Biochemist: A histidine on a strand of the target lies in the middle of this binding site, with arginines close by. The target is a bacterial periplasmic or secreted lipoprotein, or possibly one domain of it, and its partner is an 81-residue minibinder.

The target sequence is: MSQLPSVTGRQVIADLGKVGFEVARIRGSHHILIHSDQRRTVVPMHSGETIGRGLLTQILRDCQITRNEFRSLL

The starting binder is: SAEERMARRLRRIRRRIGKLVRALEADEAVDGRDFDYATRALDSAMAEAHRLRMSAEIKRMIKKLEELLKKLLMLAEEAAQ

Modelled complex:
Amino acid sequence: MSQLPSVTGRQVIADLGKVGFEVARIRGSHHILIHSDQRRTVVPMHSGETIGRGLLTQILRDCQITRNEFRSLL
Amino acid sequence: SAEERMARRLRRIRRRIGKLVRALEADEAVDGRDFDYATRALDSAMAEAHRLRMSAEIKRMIKKLEELLKKLLMLAEEAAQ
């Protein structure tokens, strides 16, 4: 079982973009990403800060992306 | 103390976000300005807590609030669909 990488919100947004998620709205530091198939998630973007592992797990579940698939997008 | 003031601040933010979550789960209308206020309040508190290198307890509260805020924003997107 692969470990979740240590990544920033900017990195997460960029990687999700590779699989079709686009930023639809921004509320403060929180970017709402939507895929054309209606999958959605929210990614906080705090300069230089990594995403908490619990939060990242939730983001990947929203996107229906496995840890291995996410690692391959890095 | 700064830690006690921050803890009170985070509890107020949690209460506000929780109220909005409950409203959306009950299919009640929520003003978009309330979402903006909630996100800015948490962002500001996070920035201060990080700058002041606050305790693990404060960091744990913030992590839980980030997860609750994500839930709120996801519910808001669902309602706007």

How do they meet?

Structural biologist: Every structure and outcome here is computed, and none is measured. The binder's second helix runs past target Arg27, Ser29 and His46. Its third covers that central histidine, target His30, along with Val42 and Leu55, and reaches Arg25 and Arg40. Each step is built on and compared with the baseline, the best design so far.

Biochemist: In what direction, if any, would binder aspartate 43 to serine move binding?

Structural biologist: Downward, in the prediction. Asp43, on the second helix, hydrogen-bonds to the side chain and backbone of target Ser29. Serine misses the backbone, probably because it is shorter, so aspartate stays.

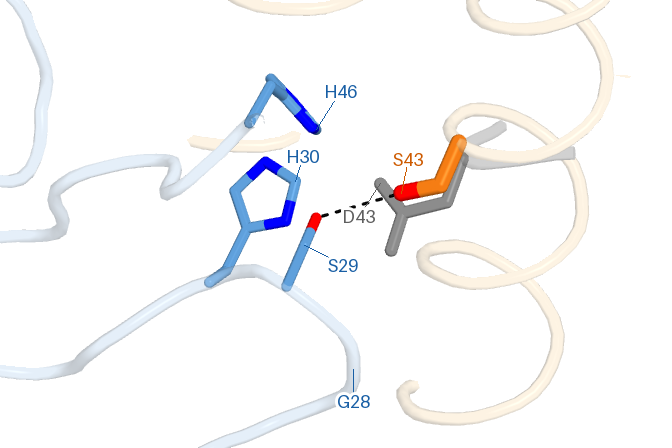
Aspartate 43 to serine near target Ser29, with the old side chain gray, the new one orange and target residues blue. In every panel, a dashed line is a polar contact in that particular model; some don't hold up in repeat predictions, and the text doesn't count them.

Biochemist: Does the binder hold on more tightly with phenylalanine 35 to tyrosine?

Structural biologist: Seemingly not; its predicted grip stays similar. Phe35, also on the second helix, rests against target Arg27, whereas tyrosine only grazes it. That contact may be worth little. The baseline is unchanged.

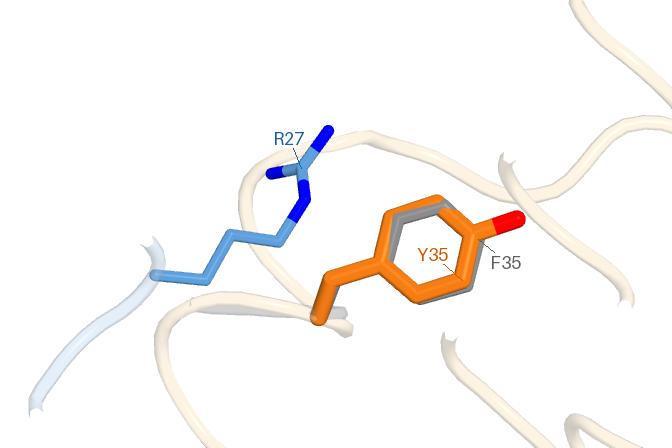
Phenylalanine 35 to tyrosine beside target Arg27.

Biochemist: Does glutamate 67 to histidine, together with leucine 73 to phenylalanine, compromise binding?

Structural biologist: Yes, predicted binding suffers badly. On the binder's third helix, Glu67 hydrogen-bonds to target Gln58, and Leu73 nestles against target His30 and Val42. The variant cannot be placed reliably, so there are no new contacts to interpret. Neither mutation can be blamed alone, and both are dropped.

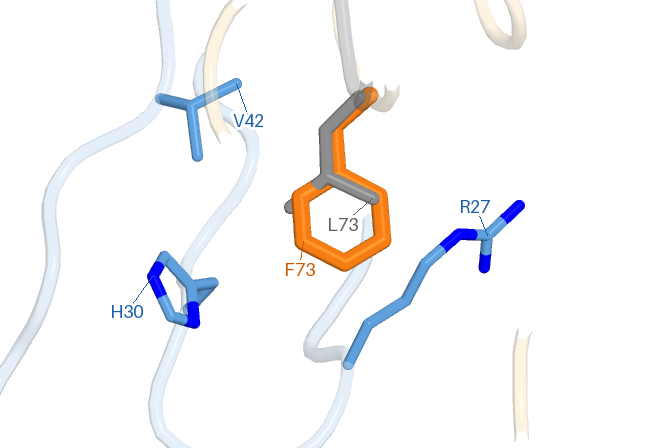
Leucine 73 to phenylalanine with target Arg27, His30 and Val42.

Biochemist: Would leucine 73 to methionine, by itself, be a gain or a loss?

Structural biologist: A large predicted loss. Methionine still meets target His30 and Val42 and extends to Arg27, but binder Phe35 and Thr39 lose their packing against that arginine. The longer side chain may disturb its neighbours, so an added contact need not help. Leucine stays.

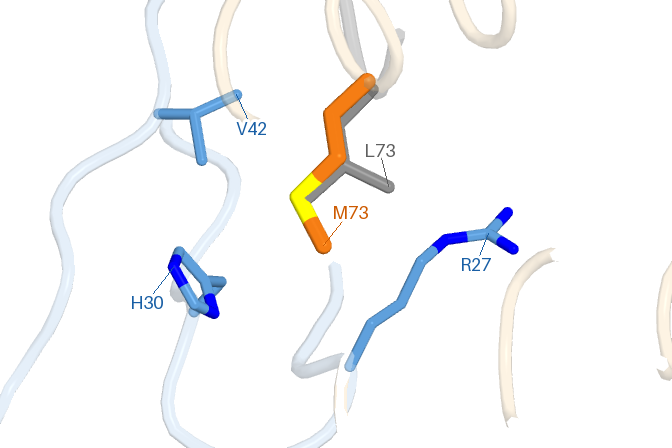
Leucine 73 to methionine among target Arg27, His30 and Val42.

Biochemist: Would lysine 70 to histidine be likely to compromise the binder's hold?

Structural biologist: Unlikely; the hold is predicted to tighten. Lys70, on the third helix, lies along target Leu55, Gln58 and Ile59 and forms a salt bridge with Asp62. Histidine packs against target Val42 and Leu55 while hydrogen-bonding to Asp62 and the Val42 backbone. Its compact ring, with two nitrogens, seems suited to linking the target's strand and helix. Binder Thr39, Asp43 and Glu67 also gain packing against target His30, His46 and Gly54, respectively. His70 joins the baseline.

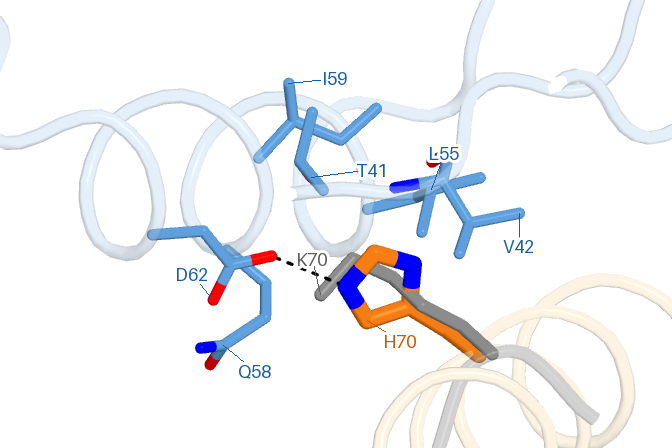
Lysine 70 to histidine with target Val42, Leu55, Gln58, Ile59 and Asp62.

Biochemist: Which way, if any, would glutamate 66 to tryptophan move binding?

Structural biologist: Sharply downward, as modelled. Glu66, on the third helix, hydrogen-bonds to target His30 and His46. Tryptophan trades those bonds for packing against target Pro44, His46 and Leu55. A broad ring apparently cannot replace a carboxylate that accepts hydrogen bonds from the histidines. Glutamate remains.

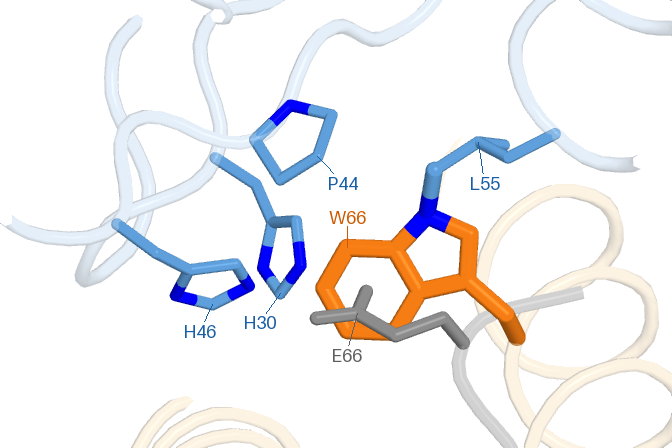
Glutamate 66 to tryptophan near target His30, Pro44, His46 and Leu55.

Biochemist: Does the glutamate 66 to glutamine variant hold on more tightly?

Structural biologist: Seemingly not; its predicted grip loosens greatly, and it is set aside. No dependable arrangement emerges, so glutamine's contacts are unknown. It is nearly the size of glutamate, which suggests that target His30 and His46 favor the charge or the paired acceptor oxygens, beyond shape alone.

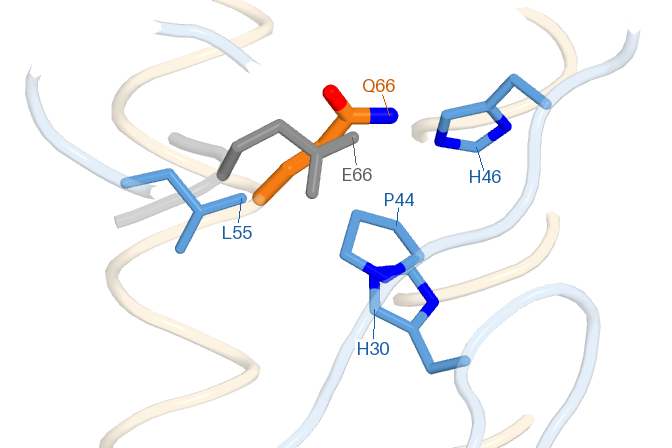
Glutamate 66 to glutamine, laid onto the earlier design's pose, near target His30 and His46.

Biochemist: Does histidine 70 to valine compromise binding relative to the baseline?

Structural biologist: Yes, computed binding weakens. Valine keeps the packing against target Val42 and Leu55 but cannot hydrogen-bond to Asp62 or the Val42 backbone. The contacts that binder Thr39, Asp43 and Glu67 gain with histidine also vanish, although binder Glu66 now leans on target Pro44 and Leu55. Nonpolar packing alone seems to be less useful here, and His70 stays.

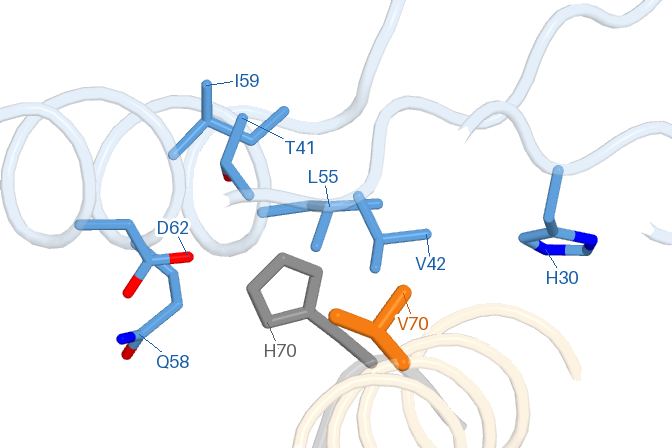
Histidine 70 to valine with target Val42, Leu55 and Asp62.

Biochemist: Would aspartate 43 to tyrosine be a gain or a loss?

Structural biologist: A heavy loss is expected. Tyrosine touches target His46, as aspartate does, but gives up all hydrogen bonding to Ser29. Together with the milder serine result, this suggests that a small carboxylate fits this target loop particularly well. Asp43 is retained.

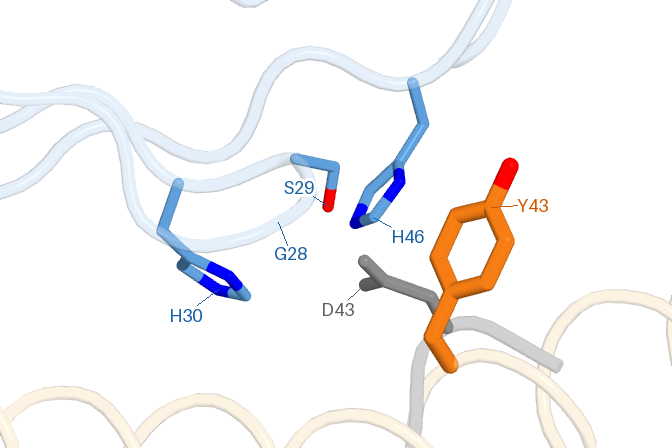
Aspartate 43 to tyrosine near target Ser29 and His46.

Biochemist: Is leucine 73 to alanine likely to compromise the hold?

Structural biologist: Yes, the modelled hold weakens. Alanine reaches target Val42 but no longer His30. Hydrogen bonds from binder Asp43 to the target Ser29 backbone and from binder His50 to target Glu49 also disappear. With shorter and longer side chains both faring worse, leucine's shape seems to matter, and it stays.

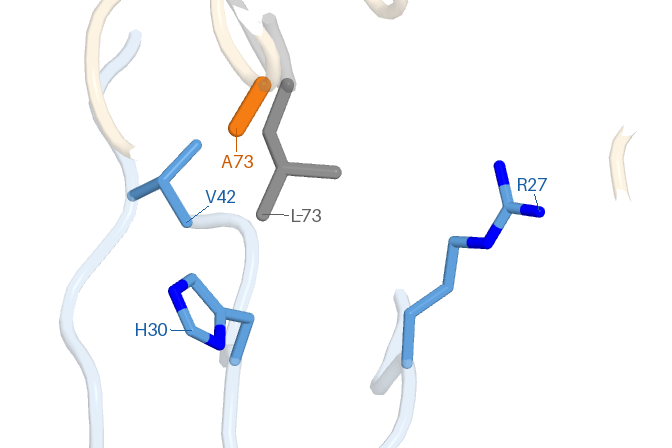
Leucine 73 to alanine beside target His30 and Val42.

Biochemist: In what direction, if any, would leucine 69 to tyrosine plus glutamate 77 to aspartate move binding?

Structural biologist: Far downward, by prediction. Both lie on the third helix. Tyr69 meets target His30, as leucine does. Asp77 preserves the salt bridges to target Arg25 and Arg40, but its packing moves from Arg25 and Ile32 to Arg40. Binder Thr39 and Asp43 also lose packing against target His30 and His46, respectively. Added bulk, shortened reach or both could be responsible, and neither mutation is kept.

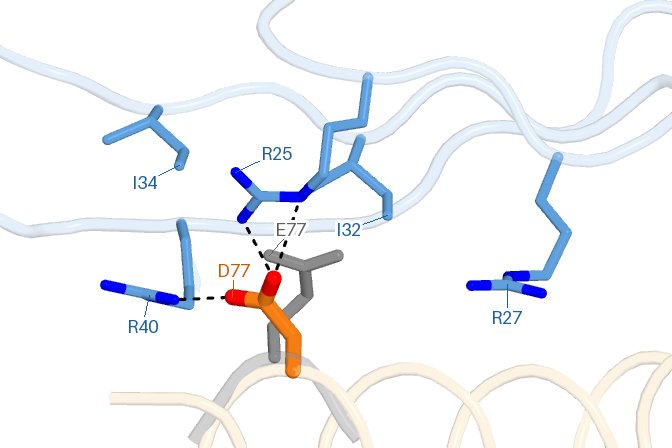
Glutamate 77 to aspartate with target Arg25, Ile32 and Arg40.

Biochemist: Does the variant with methionine 46 to glycine and lysine 63 to aspartate hold on more tightly?

Structural biologist: Seemingly yes, as computed. Met46, on the second helix, lies against target His46, while glycine merely brushes Glu49. Lys63, on the third, has no lasting partner, and aspartate just skims target Gly52. Binder Asp43 shifts its packing from target His46 to Ser29, and binder His50 loses its hydrogen bond to target Glu49. These contacts don't readily explain the gain, and neither mutation can take sole credit. Both enter the baseline.

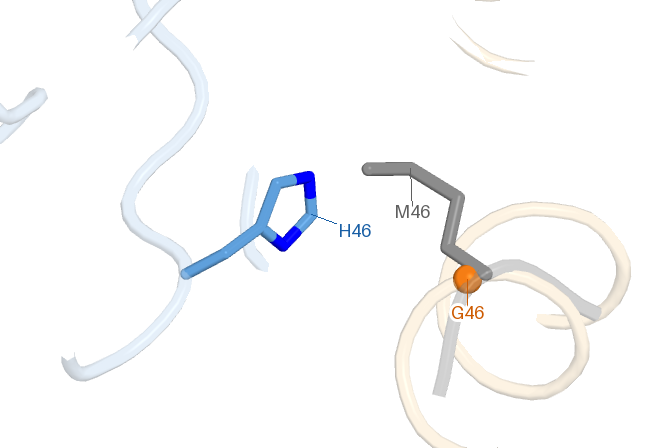
Methionine 46 to glycine beside target His46.

Biochemist: Does aspartate 63 to histidine, with glutamate 66 to methionine, compromise binding?

Structural biologist: Yes, severely, in the prediction. His63 loses even the faint touch on target Gly52. Met66 lies against target His30, Pro44 and His46 without glutamate's hydrogen bonds. Target Arg27 leaves binder Phe35 and Asp36 and pairs with binder Glu77, among other rearrangements. Losing Glu66 is a plausible cause, given the single mutations there, but this pair cannot isolate it. The baseline stands.

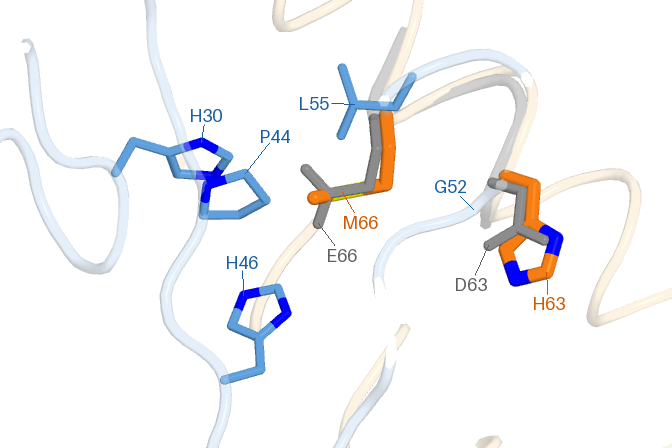
Glutamate 66 to methionine and aspartate 63 to histidine near target His30, Pro44, His46 and Gly52.

Biochemist: Would glycine 32 to aspartate with glutamate 66 to histidine be a gain or a loss?

Structural biologist: A predicted loss. On the second helix, Gly32 hardly reaches target Arg27, and aspartate makes a salt bridge with it. His66, however, only grazes target His30, His46 and Leu55. Binder Asp43 gains a hydrogen bond to target His46 and loses packing against Ser29. The new bonds may fail to repay those of Glu66, though the effects aren't separated. Neither mutation carries forward.

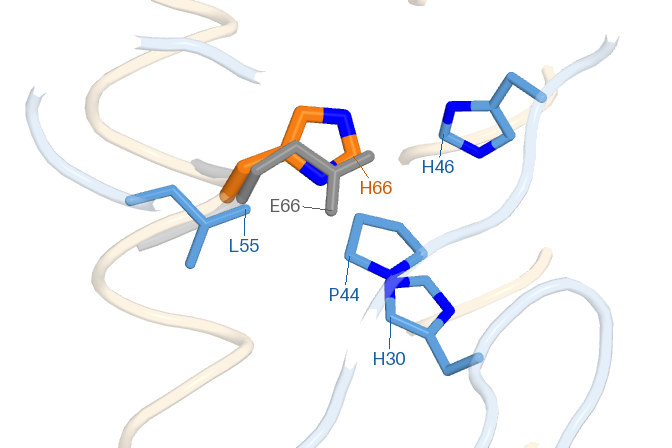
Glutamate 66 to histidine with target His30, His46 and Leu55.

Biochemist: Would lysine 59 to threonine be likely to compromise the hold?

Structural biologist: Unlikely; the computed hold stays about the same. Neither side chain at this third-helix position keeps in contact with the target, which probably explains the indifference. The baseline keeps lysine.

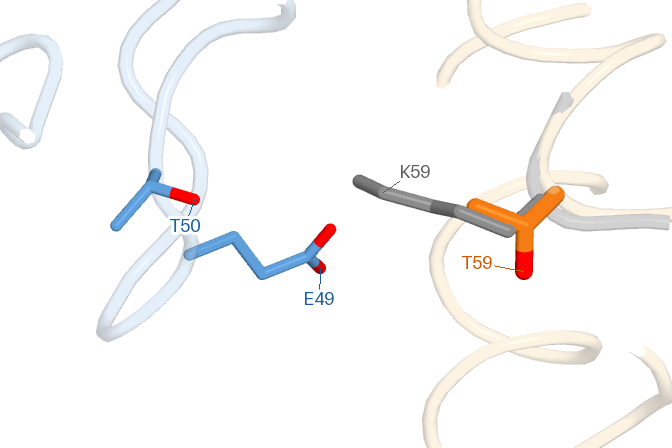
Lysine 59 to threonine with target Glu49 and Thr50.

Biochemist: Which way, if any, would glutamine 81 to aspartate move binding?

Structural biologist: Neither way; predicted binding roughly stays put. Gln81, at the binder's tail, scarcely meets target Arg40. Aspartate forms a salt bridge with it, and binder Glu77 adds a backbone hydrogen bond to the same arginine. A charge pair at a chain end may be too mobile or exposed to add much. Glutamine remains.

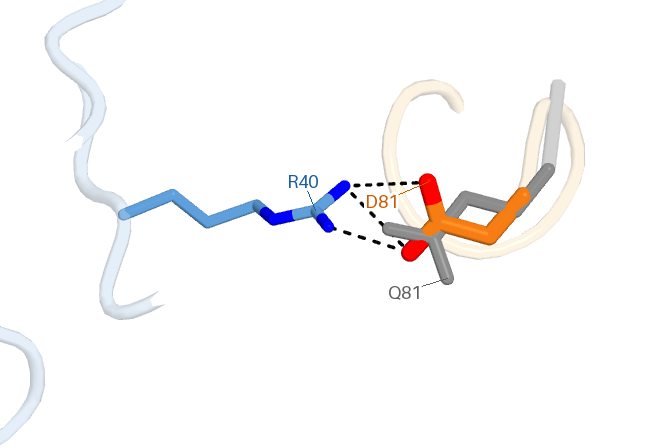
Glutamine 81 to aspartate beside target Arg40.

Biochemist: Does the aspartate 63 to phenylalanine variant grip more tightly?

Structural biologist: Seemingly not; the modelled grip is much looser. Where aspartate skims target Gly52, the ring settles on Gly54, and the binder shifts. Binder Glu66 gains contacts with target Gly54, and binder His70 with target Gln58. Meanwhile, binder Phe35 and Asp36 let go of target Arg27, and binder Asp43 loses the target Ser29 backbone. Accommodating the ring appears to cost the second helix its footing, so Asp63 stays.

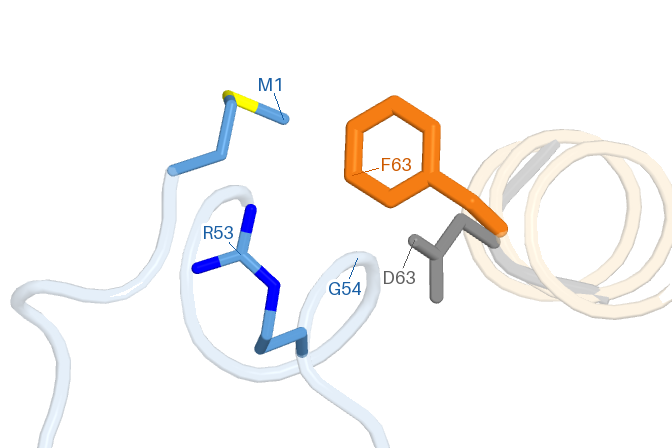
Aspartate 63 to phenylalanine near target Arg53 and Gly54, with the old binder laid onto the new pose.

Biochemist: Does phenylalanine 35 to valine compromise binding relative to the baseline?

Structural biologist: No, it is a predicted improvement, and valine is kept. Phenylalanine rests on target Arg27, while valine makes only glancing contact. Tyrosine also just grazes that arginine without any benefit, so the contacts leave this gain unexplained.

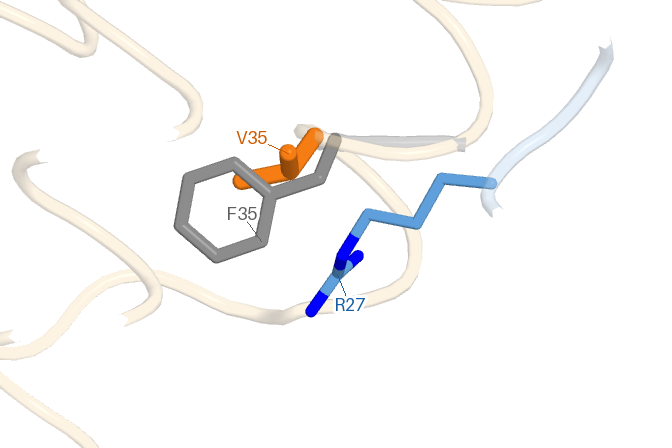
Phenylalanine 35 to valine beside target Arg27.

Biochemist: Which design comes out best overall?

Structural biologist: The one combining lysine 70 to histidine, methionine 46 to glycine, lysine 63 to aspartate and phenylalanine 35 to valine. Its predicted binding is far better than that of the starting binder, and its interface is modelled with confidence.

Its sequence is: SAEERMARRLRRIRRRIGKLVRALEADEAVDGRDVDYATRALDSAGAEAHRLRMSAEIKRMIDKLEELLHKLLMLAEEAAQ

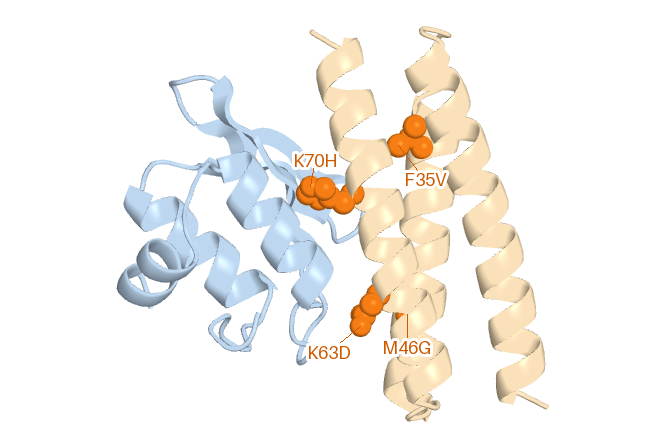
The whole final complex, with the target pale blue, the binder pale orange and side chains that differ from the start as orange spheres.

Biochemist: So what does this target want from a binder?

Structural biologist: The predictions favor well-placed polar groups around a closely fitted leucine. On the binder, that means glutamate at 66 for target His30 and His46, histidine at 70 to link the target's Val42 backbone with Asp62, aspartate at 43 for target Ser29 and His30, and leucine at 73 against target His30 and Val42.

Around that core, binder Asp36 and Glu77 pair with target Arg27 and Arg25, respectively, binder Thr39 and Leu69 rest on target His30, and binder Met74 covers the target strand from Arg40 to Val42, though none of these is varied alone. The predictions also favor valine at 35, and glycine at 46 together with aspartate at 63, for unclear reasons, while the mutations at 59 and 81 make little difference. They argue against resizing Leu73, putting phenylalanine at 63, or trading the hydrogen bonds at 43, 66 and 70 for packing alone.